One tyrosine stands out on the helical face of FlgN, a bacterial flagellar protein: it sits among leucines, with charged side chains of both signs around them. The binder facing this patch is a nanobody, whose three loops (CDR1, CDR2 and CDR3) do most of the touching.

Target, FlgN: MSHTTSTYFNKLTENLEDQIKIYRHLLEIVRKEKDILVAAELDELNENNRAKEAMLLKLRGLETQRMRLTTDLSSSLNLSVEAPRLLEIANHLNEAQGDRLRNLHSVLTLLLKRVQEYNKQNETLVNSALQNITGAMNALRDSLKEKPTYERKGDKKPTTSRSGQLVSREA
Starting nanobody: EVQLVESGGGLVQAGGSLRLSCAASGSISNFKGMGWYRQAPGKQRVVVASIDFLGRIKYSNSVKGRFTISRDNAKNTVYLQMNSLKPEDTAVYYCWLGNLGDVDYWGQGTQVTVSS

Backbone model:
């Protein structure tokens, strides 16, 4: 393997290791986000979202660099592919180097999946909270519209409704 | 291996609408984002709209307010609703999938032609 090929391989592995660090930070950020949402700490949520944005920006920079390194490494191996894939490059390296790239890819795949899972849970929490607030406001608005007509308590007994009045303190 | 299958292109008059769809076959549990690029004759391929792996959406300024990208995670499919089409939107539209630890995947492209 040429000295140039070895240099590109080493820079590529460093880049992938740096991406792993960023994904680990993102994982902690989305895990913390879940706790913040449960506690309804809005100022802390804004800080956590700013940290998330900073990590995503760093990841974009690392990904741009990775694409250049992948292209350079592929060229040094005389691969004439337009957009060489990491696992395909691994097949054209020696066994140790190829296994290193496959391992780094596997770790990144797991981290991405974990970050996505937490993010989906957090989106569900946010959407549920918004639906509850909207429902409460609509119910309050509707009850205020009805109040002038129900001054007399006895009339509320046609309750299907009404019953309503009593169902439901048990929760 | 992931394959991208595009549909929905065609010929439409200015002011009309089209909806593009792109289904990713295979496992994409590790994708970084999905979206659409386009390439007009004699020009470079440029981004139109994308959704990243956290669901954040970005549009190019030339389509903002007219195009809407959406994703169906259960079907691994991304859609581009194109409204108020202009002749300047004439291009080959390419589906894009950013795969983690790998280079991006591209569809073969679908032609959109907007007549005046």
């Amino acid at each position: 393997m040429s000295h140039t090929t070895s240099t590109y391989f080493n820079k590529l592995t460093e880049n992938l290791e740096d991406q792993i660090k960023i994904y680990r930070h993102l994982l902690e950020i989305v895990r913390k986000e879940k706790d913040i949402l449960v506690a309804a700490e809005l100022d802390e949520l804004n800080e956590n979202n700013r940290a998330k944005e900073a990590m995503l920006l760093k990841l974009r920079g690392l990904e741009t660099q990775r694409m250049r390194l992948t292209t350079d490494l592929s060229s040094s191996l005389n691969l004439s592919v337009e957009a060489p894939r990491l696992l395909e490059i691994a097949n054209h390296l020696n066994e140790a180097q190829g296994d290193r790239l496959r391992n780094l890819h596997s770790v990144l795949t797991l981290l991405l999946k974990r970050v996505q899972e937490y993010n989906k849970q957090n989106e569900t929490l946010v959407n549920s909270a918004l639906q509850n607030i909207t429902g409460a406001m609509n119910a309050l608005r509707d009850s205020l519209k009805e109040k002038p007509t129900y001054e007399r308590k006895g009339d509320k007994k046609p309750t299907t409704s009404r019953s309503g009045q009593l169902v439901s303190r048990e929760a | 291996e992931v394959q991208l299958v595009e549909s929905g292109g065609g010929l439409v008059q200015a002011g009309g609408s089209l909806r593009l769809s792109c289904a990713a076959s295979g496992s994409i549990s590790n994708f970084k984002g999905m979206g659409w690029y386009r390439q007009a004759p004699g020009k470079q391929r440029v981004v139109v709209a994308s959704i990243d792996f956290l669901g954040r959406i970005k549009y190019s300024n030339s389509v903002k307010g007219r195009f809407t990208i959406s994703r169906d995670n259960a079907k691994n499919t991304v859609y581009l609703q194109m409204n108020s089409l202009k002749p300047e939107d004439t291009a080959v539209y390419y589906c894009w999938l950013g795969n983690l630890g790998d280079v991006d995947y591209w569809g073969q492209g679908t032609q959109v032609t907007v007549s005046s």

Numbers run sequentially along each chain as shown, so they are not a standard antibody scheme. All structures here are modelled, and each change in binding is a computed prediction, not a measurement.

The tyrosine is target Y23. In the starting model, binder F53 in CDR2 lies against it and against target L56, L59, L112, V115 and Q116. Next to it, binder L54 contacts target K52, L56 and N119. Binder R56 pairs with target E53, K32 in CDR1 pairs with target E63, and L100 in CDR3 meets target L108 and L112. This design is the first incumbent.

Trial 1 makes three swaps in the binder: F53I and R56L in CDR2, and L100I in CDR3. The variant ranks worse. F53 and L100 supply greasy contacts and R56 a salt bridge to target E53; the model finds no dependable placement for the variant, so its new contacts can't be read. Losing the ring and the positive charge may both hurt, but the swaps came together and none can be singled out. The incumbent stays.

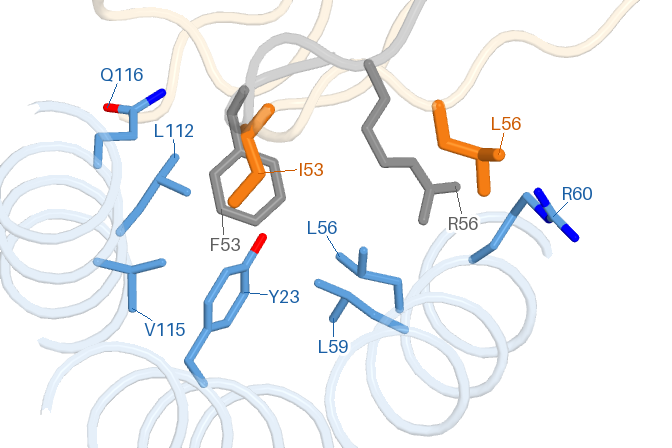
Binder swaps F53I and R56L, old side chains gray and new ones orange, with target Y23, L56, L59, R60, L112, V115 and Q116 in blue. In every panel, a dashed line is a polar contact in that particular model; some don't hold up in repeat predictions, and the text doesn't count them.

Trial 2 tests K58Q, at the edge of CDR2. The modelled interface improves. Binder K58 sits near target R60, positive against positive; Q58 is neutral and hydrogen-bonds to R60 instead. Relief of that repulsion is the likely reason. Nearby, binder L54 also reaches target V115, while F53 gives up L56 and L59. K58Q is carried forward in the new incumbent.

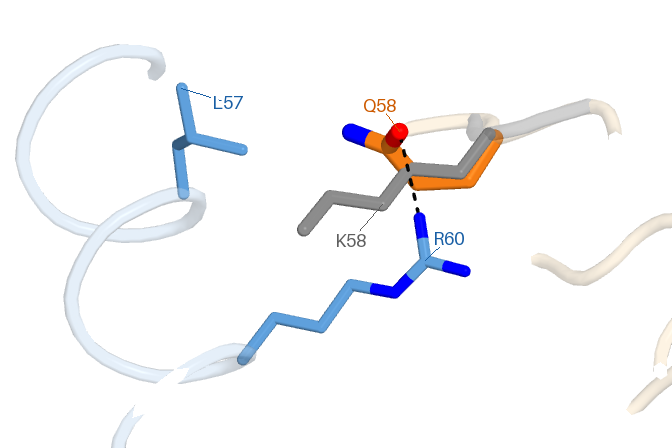
Binder swap K58Q, with the old binder laid onto the new pose and target L57 and R60 drawn.

Trial 3 tries F53M alone. Computed binding goes down. In the incumbent, F53 rests on target Y23, L112, V115 and Q116; with methionine the model no longer settles on a trustworthy pose. Methionine is greasy and fairly large but not aromatic, so the missing ring probably matters. F53 is kept.

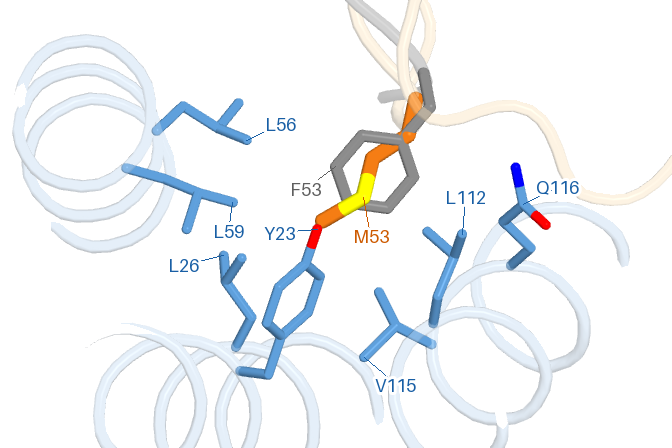
Binder swap F53M, with target Y23, L26, L56, L59, L112, V115 and Q116 drawn.

Trial 4 puts a smaller, more polar residue at the same place: F53T. The variant is predicted to bind far worse. Threonine has neither the ring nor the bulk to replace what F53 offers target Y23 and L112, which likely explains the size of the drop. Its own pose is too uncertain to describe. The incumbent remains.

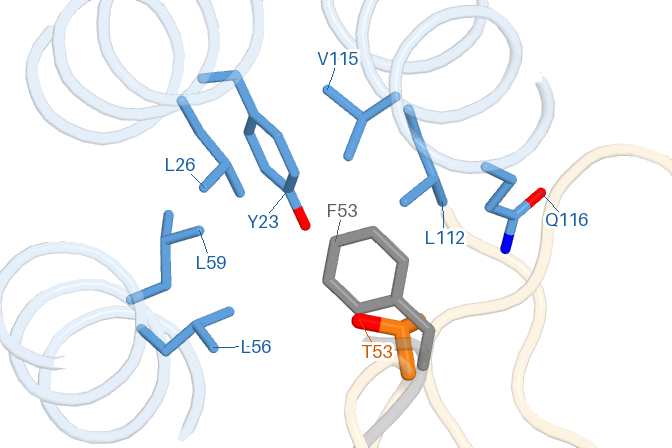
Binder swap F53T, with target Y23, L26, L56, L59, L112, V115 and Q116 drawn.

Trial 5 moves to CDR1 with F31L. The modelled interaction holds about level. Residue 31 of the binder makes a hydrogen bond to target Q116 through its backbone, before and after the swap. Since the side chain isn't what makes that bond, the small effect is unsurprising. With no gain, F31 stays in the incumbent.

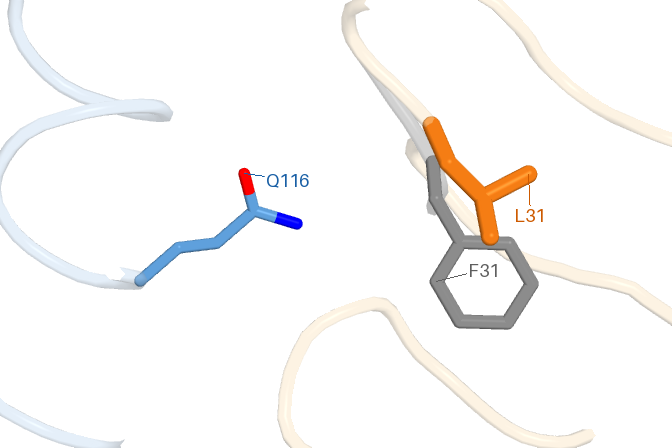
Binder swap F31L, with target Q116 drawn.

Trial 6 combines F53L and L54Y in CDR2 with L100R in CDR3. It ranks far worse. The incumbent's three side chains all lie on largely greasy ground: F53 by target Y23, L54 by L56 and V115, L100 by L108, T109 and L112. The swaps remove a ring, add a polar hydroxyl and bring in a positive charge, any of which could be costly there. The trial can't divide the blame, and the incumbent is unchanged.

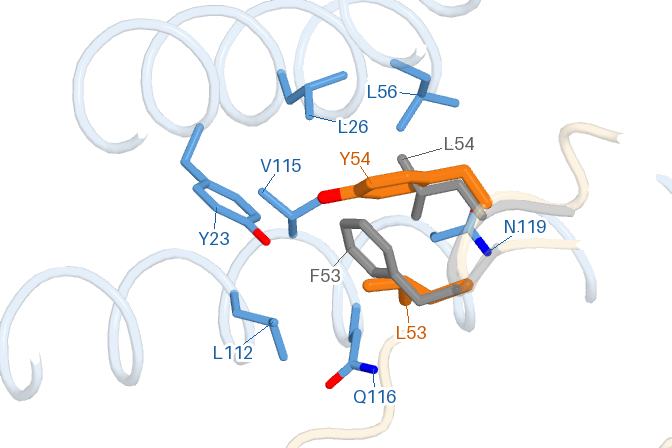
Binder swaps F53L and L54Y, with the variant laid onto the earlier design's pose and target Y23, L26, L56, L112, V115, Q116 and N119 drawn.

Trial 7 brings F53E, R56T and D104E together. Computed binding falls a long way. F53 loses its greasy ring for an acid, and R56, which lies along target E53 and L56, loses its positive charge; both changes look unfavorable on charge and polarity. D104 only grazes target M67. No reliable pose emerges, and the separate effects stay unknown. The incumbent holds.

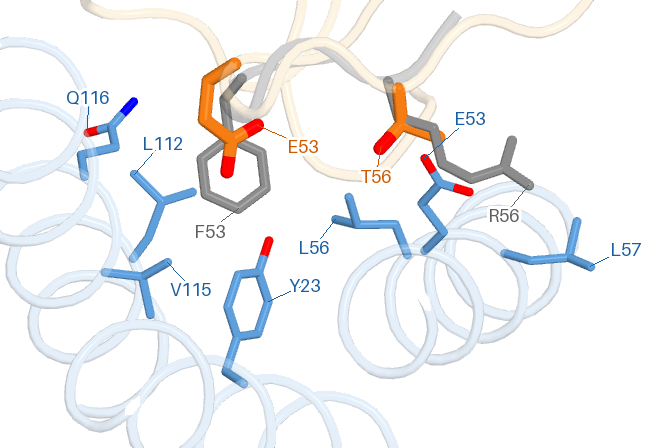
Binder swaps F53E and R56T, with the variant laid onto the earlier design's pose and target Y23, E53, L56, L57, L112, V115 and Q116 drawn.

Trial 8 is D52S, at the start of CDR2. The variant ranks worse. Binder D52 touches target L56, and the model can't place S52 with confidence. That one contact doesn't explain why an acid should be preferred here, so the reason is left open. D52 is retained.

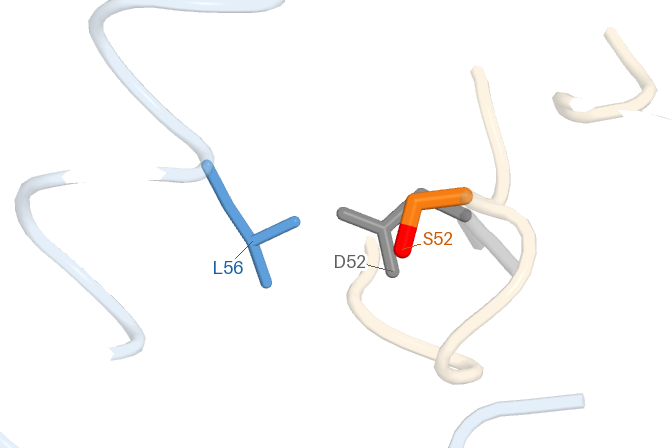
Binder swap D52S, with target L56 drawn.

Trial 9 is N30K in CDR1. The modelled interface deteriorates. Binder N30 lies only lightly against target T109, L112 and K113. A lysine adds positive charge close to K113, and repulsion is a reasonable suspicion, though the variant's pose is too unsure to confirm it. N30 stays.

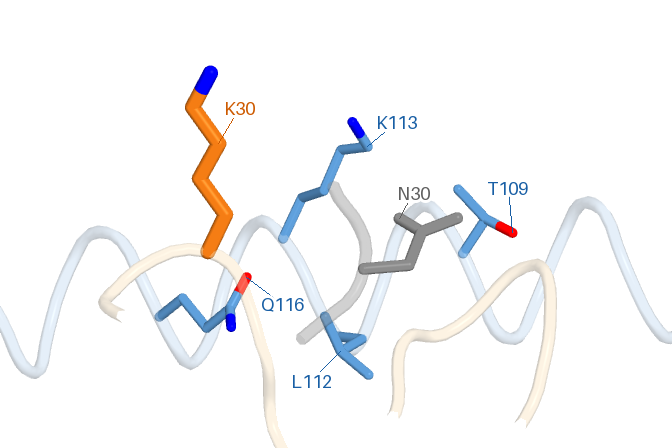
Binder swap N30K, with the variant laid onto the earlier design's pose and target T109, L112, K113 and Q116 drawn.

Trial 10 returns to CDR1 with F31W. The modelled interaction gets weaker. The backbone hydrogen bond to target Q116 survives, as it does with leucine, so its loss can't be the cause. Binder R56 now sits near target K52, like charge by like charge, which may contribute. The incumbent keeps F31.

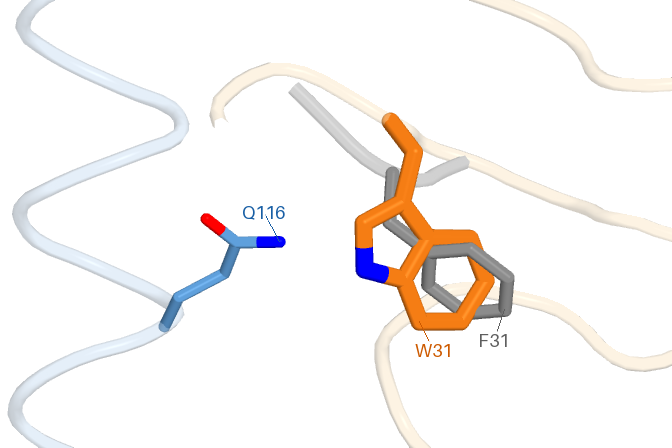
Binder swap F31W, with target Q116 drawn.

Trial 11 swaps L54E in CDR2. It is predicted to bind far worse. Binder L54 nestles among target K52, L56, V115 and N119. Glutamate puts a charge beside L56 and V115, and the nearby K52 evidently doesn't make up for it; the cost of burying charge is the likely reason. L54 is kept.

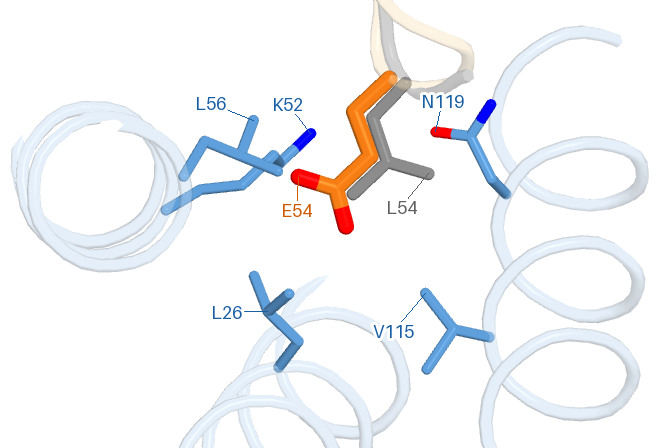
Binder swap L54E, with the variant laid onto the earlier design's pose and target L26, K52, L56, V115 and N119 drawn.

Trial 12 takes the same side chain away altogether: L54G. Again computed binding drops steeply. Glycine adds no charge, but it has nothing to offer target L56 or V115, so the lost greasy bulk probably accounts for much of the fall. The incumbent is untouched.

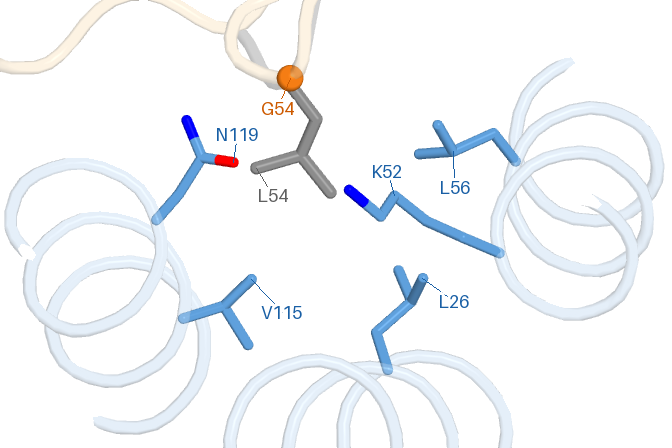
Binder swap L54G, with the variant laid onto the earlier design's pose and target L26, K52, L56, V115 and N119 drawn.

Trial 13 joins D52F in CDR2 with L100H and V103Y in CDR3. The variant ranks far worse. Binder L100 lies on target L108, T109 and L112, D52 touches L56, and V103 rests on R85. Histidine is more polar than leucine and may suit the leucines less, but three swaps at once leave the cause unresolved. None is adopted.

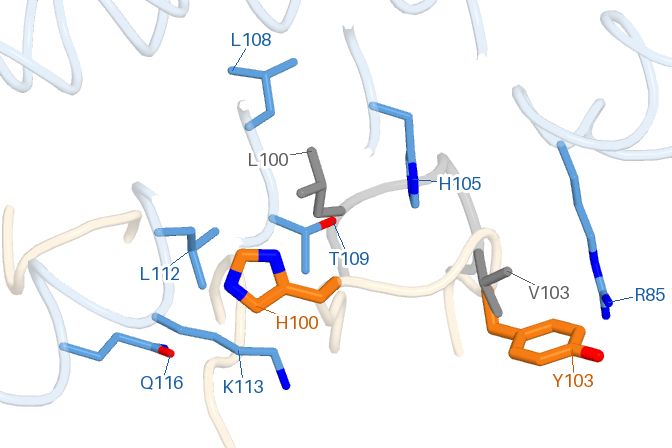
Binder swaps L100H and V103Y, with the variant laid onto the earlier design's pose and target R85, H105, L108, T109, L112, K113 and Q116 drawn.

Trial 14 is R56K, one basic residue for another. The predicted binding is essentially unchanged. K56 forms a salt bridge with target E53 and still lies along L56, much as R56 does. Keeping the positive charge is probably why so little moves. R56 remains in the incumbent.

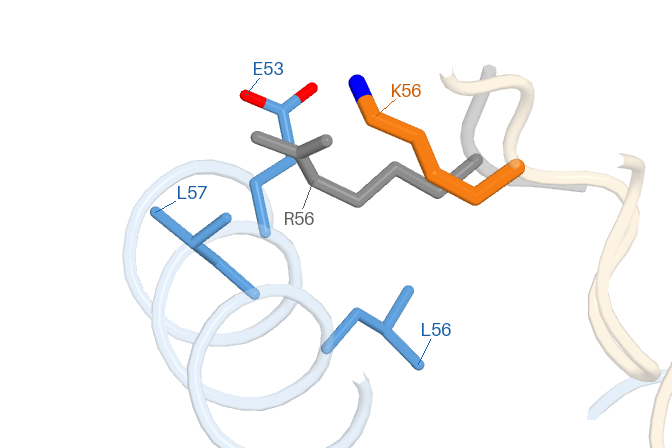
Binder swap R56K, with target E53, L56 and L57 drawn.

Trial 15 sets F53M beside Q58S and V103F. Computed binding goes down sharply. F53M already ranks worse by itself, so the missing ring likely contributes here too. Q58S also shortens the side chain that hydrogen-bonds to target R60, while V103 loses its known contact with R85 to an unplaced phenylalanine. How much each adds is unclear. The incumbent stands.

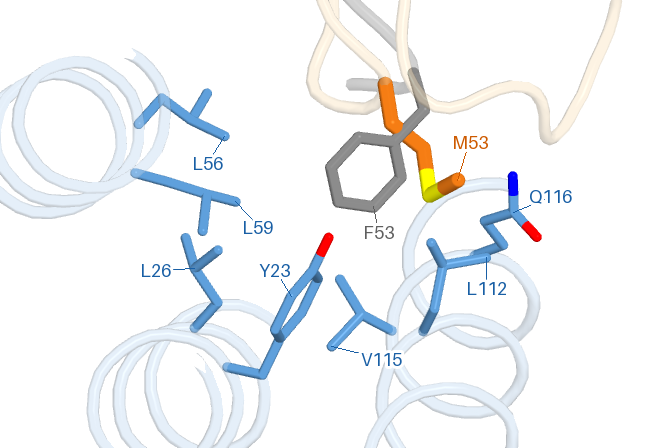
Binder swap F53M, with the variant laid onto the earlier design's pose and target Y23, L26, L56, L59, L112, V115 and Q116 drawn.

Trial 16 groups K32L in CDR1, G55S in CDR2 and G101D in CDR3. The modelled interface improves greatly. Binder K32 gives up its salt bridge to target E63 but also its closeness to R66, and L32 settles on L112, a greasy match that may help. S55 just meets E123. D101 hydrogen-bonds to H105 and, through its backbone, to the backbone of L86. The gain belongs to the group, not to any one swap. All three are carried forward.

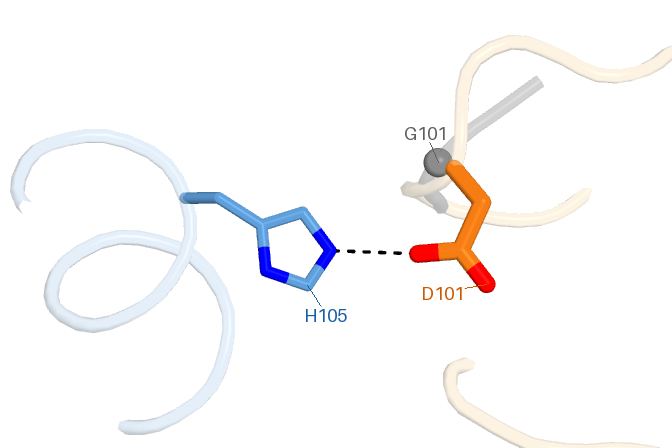
Binder swap G101D, with target H105 drawn.

Trial 17 is N99G in CDR3. It ranks worse. Binder N99 brushes target R66, a contact glycine doesn't keep. The pose shifts: F53 gains L26 and V115, while D101 loses its backbone bond to L86. Glycine's extra flexibility may unsettle the loop, but the mixed contacts don't settle the matter. N99 stays.

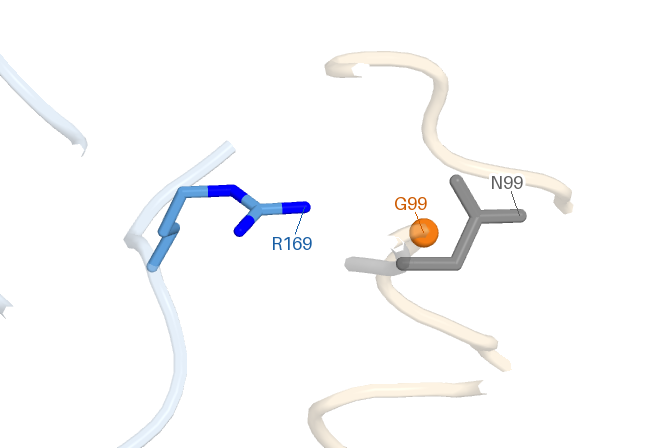
Binder swap N99G, with target R169 drawn.

Trial 18 is D101G, restoring the starting residue at that position alone. The variant ranks better. The hydrogen bond to target H105 goes, but the backbone link to L86 remains and G101's backbone gains one to E63. Removing an acid near E63 may ease repulsion. Binder S29 also gains a backbone hydrogen bond to K113. D101G is carried forward.

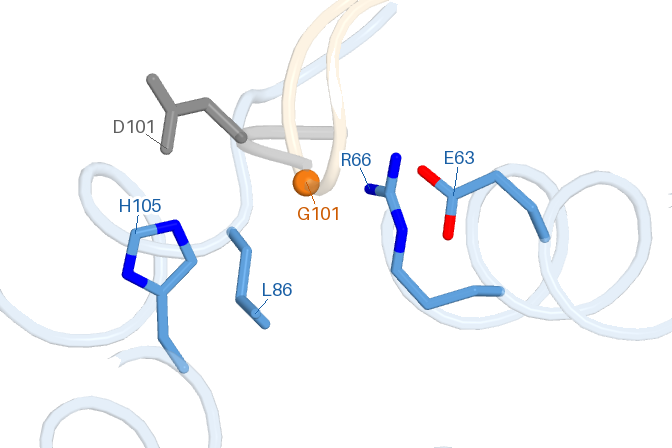
Binder swap D101G, with target E63, R66, L86 and H105 drawn.

This is the overall best design, predicted to bind far better than the start. It differs from the start by K32L, G55S and K58Q.

Final nanobody: EVQLVESGGGLVQAGGSLRLSCAASGSISNFLGMGWYRQAPGKQRVVVASIDFLSRIQYSNSVKGRFTISRDNAKNTVYLQMNSLKPEDTAVYYCWLGNLGDVDYWGQGTQVTVSS

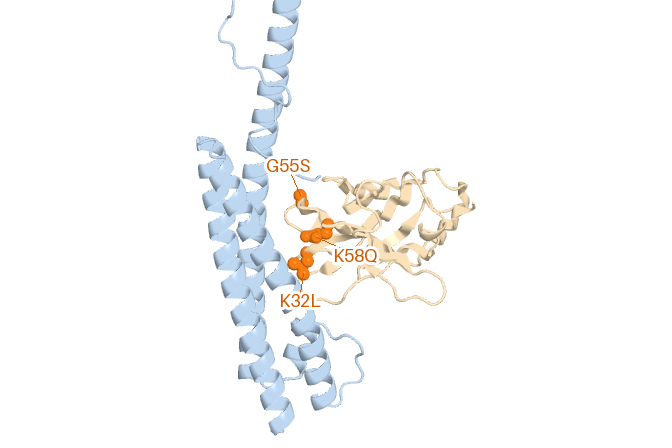
The whole final complex, target pale blue and binder pale orange, with the side chains that differ from the start as orange spheres.

What this target wants, by these predictions, is a greasy CDR2 tip with selected polar contacts around it. Position 53 favors phenylalanine against target Y23, L56 and L112: methionine and threonine each lose alone, and isoleucine, leucine and glutamate appear only in losing groups. Position 54 favors leucine; both a charge and an empty space there cost heavily. Position 56 favors a basic residue facing E53, with arginine and lysine about equal. Position 58 favors neutral glutamine over lysine beside R60.

In CDR1, position 31 works mainly through its backbone and tolerates leucine, though not tryptophan. Avoid lysine at position 30, near K113. Leucine at 32 is promising against L112, but it arrived with other swaps, as did serine at 55, so neither is proven alone. In CDR3, leucine at 100 is the safe choice by L108 and L112, though its replacements were never tested singly. Glycine at 101 beats aspartate in the improved design, while N99 and, in CDR2, D52 are best left alone even though their contacts don't fully say why.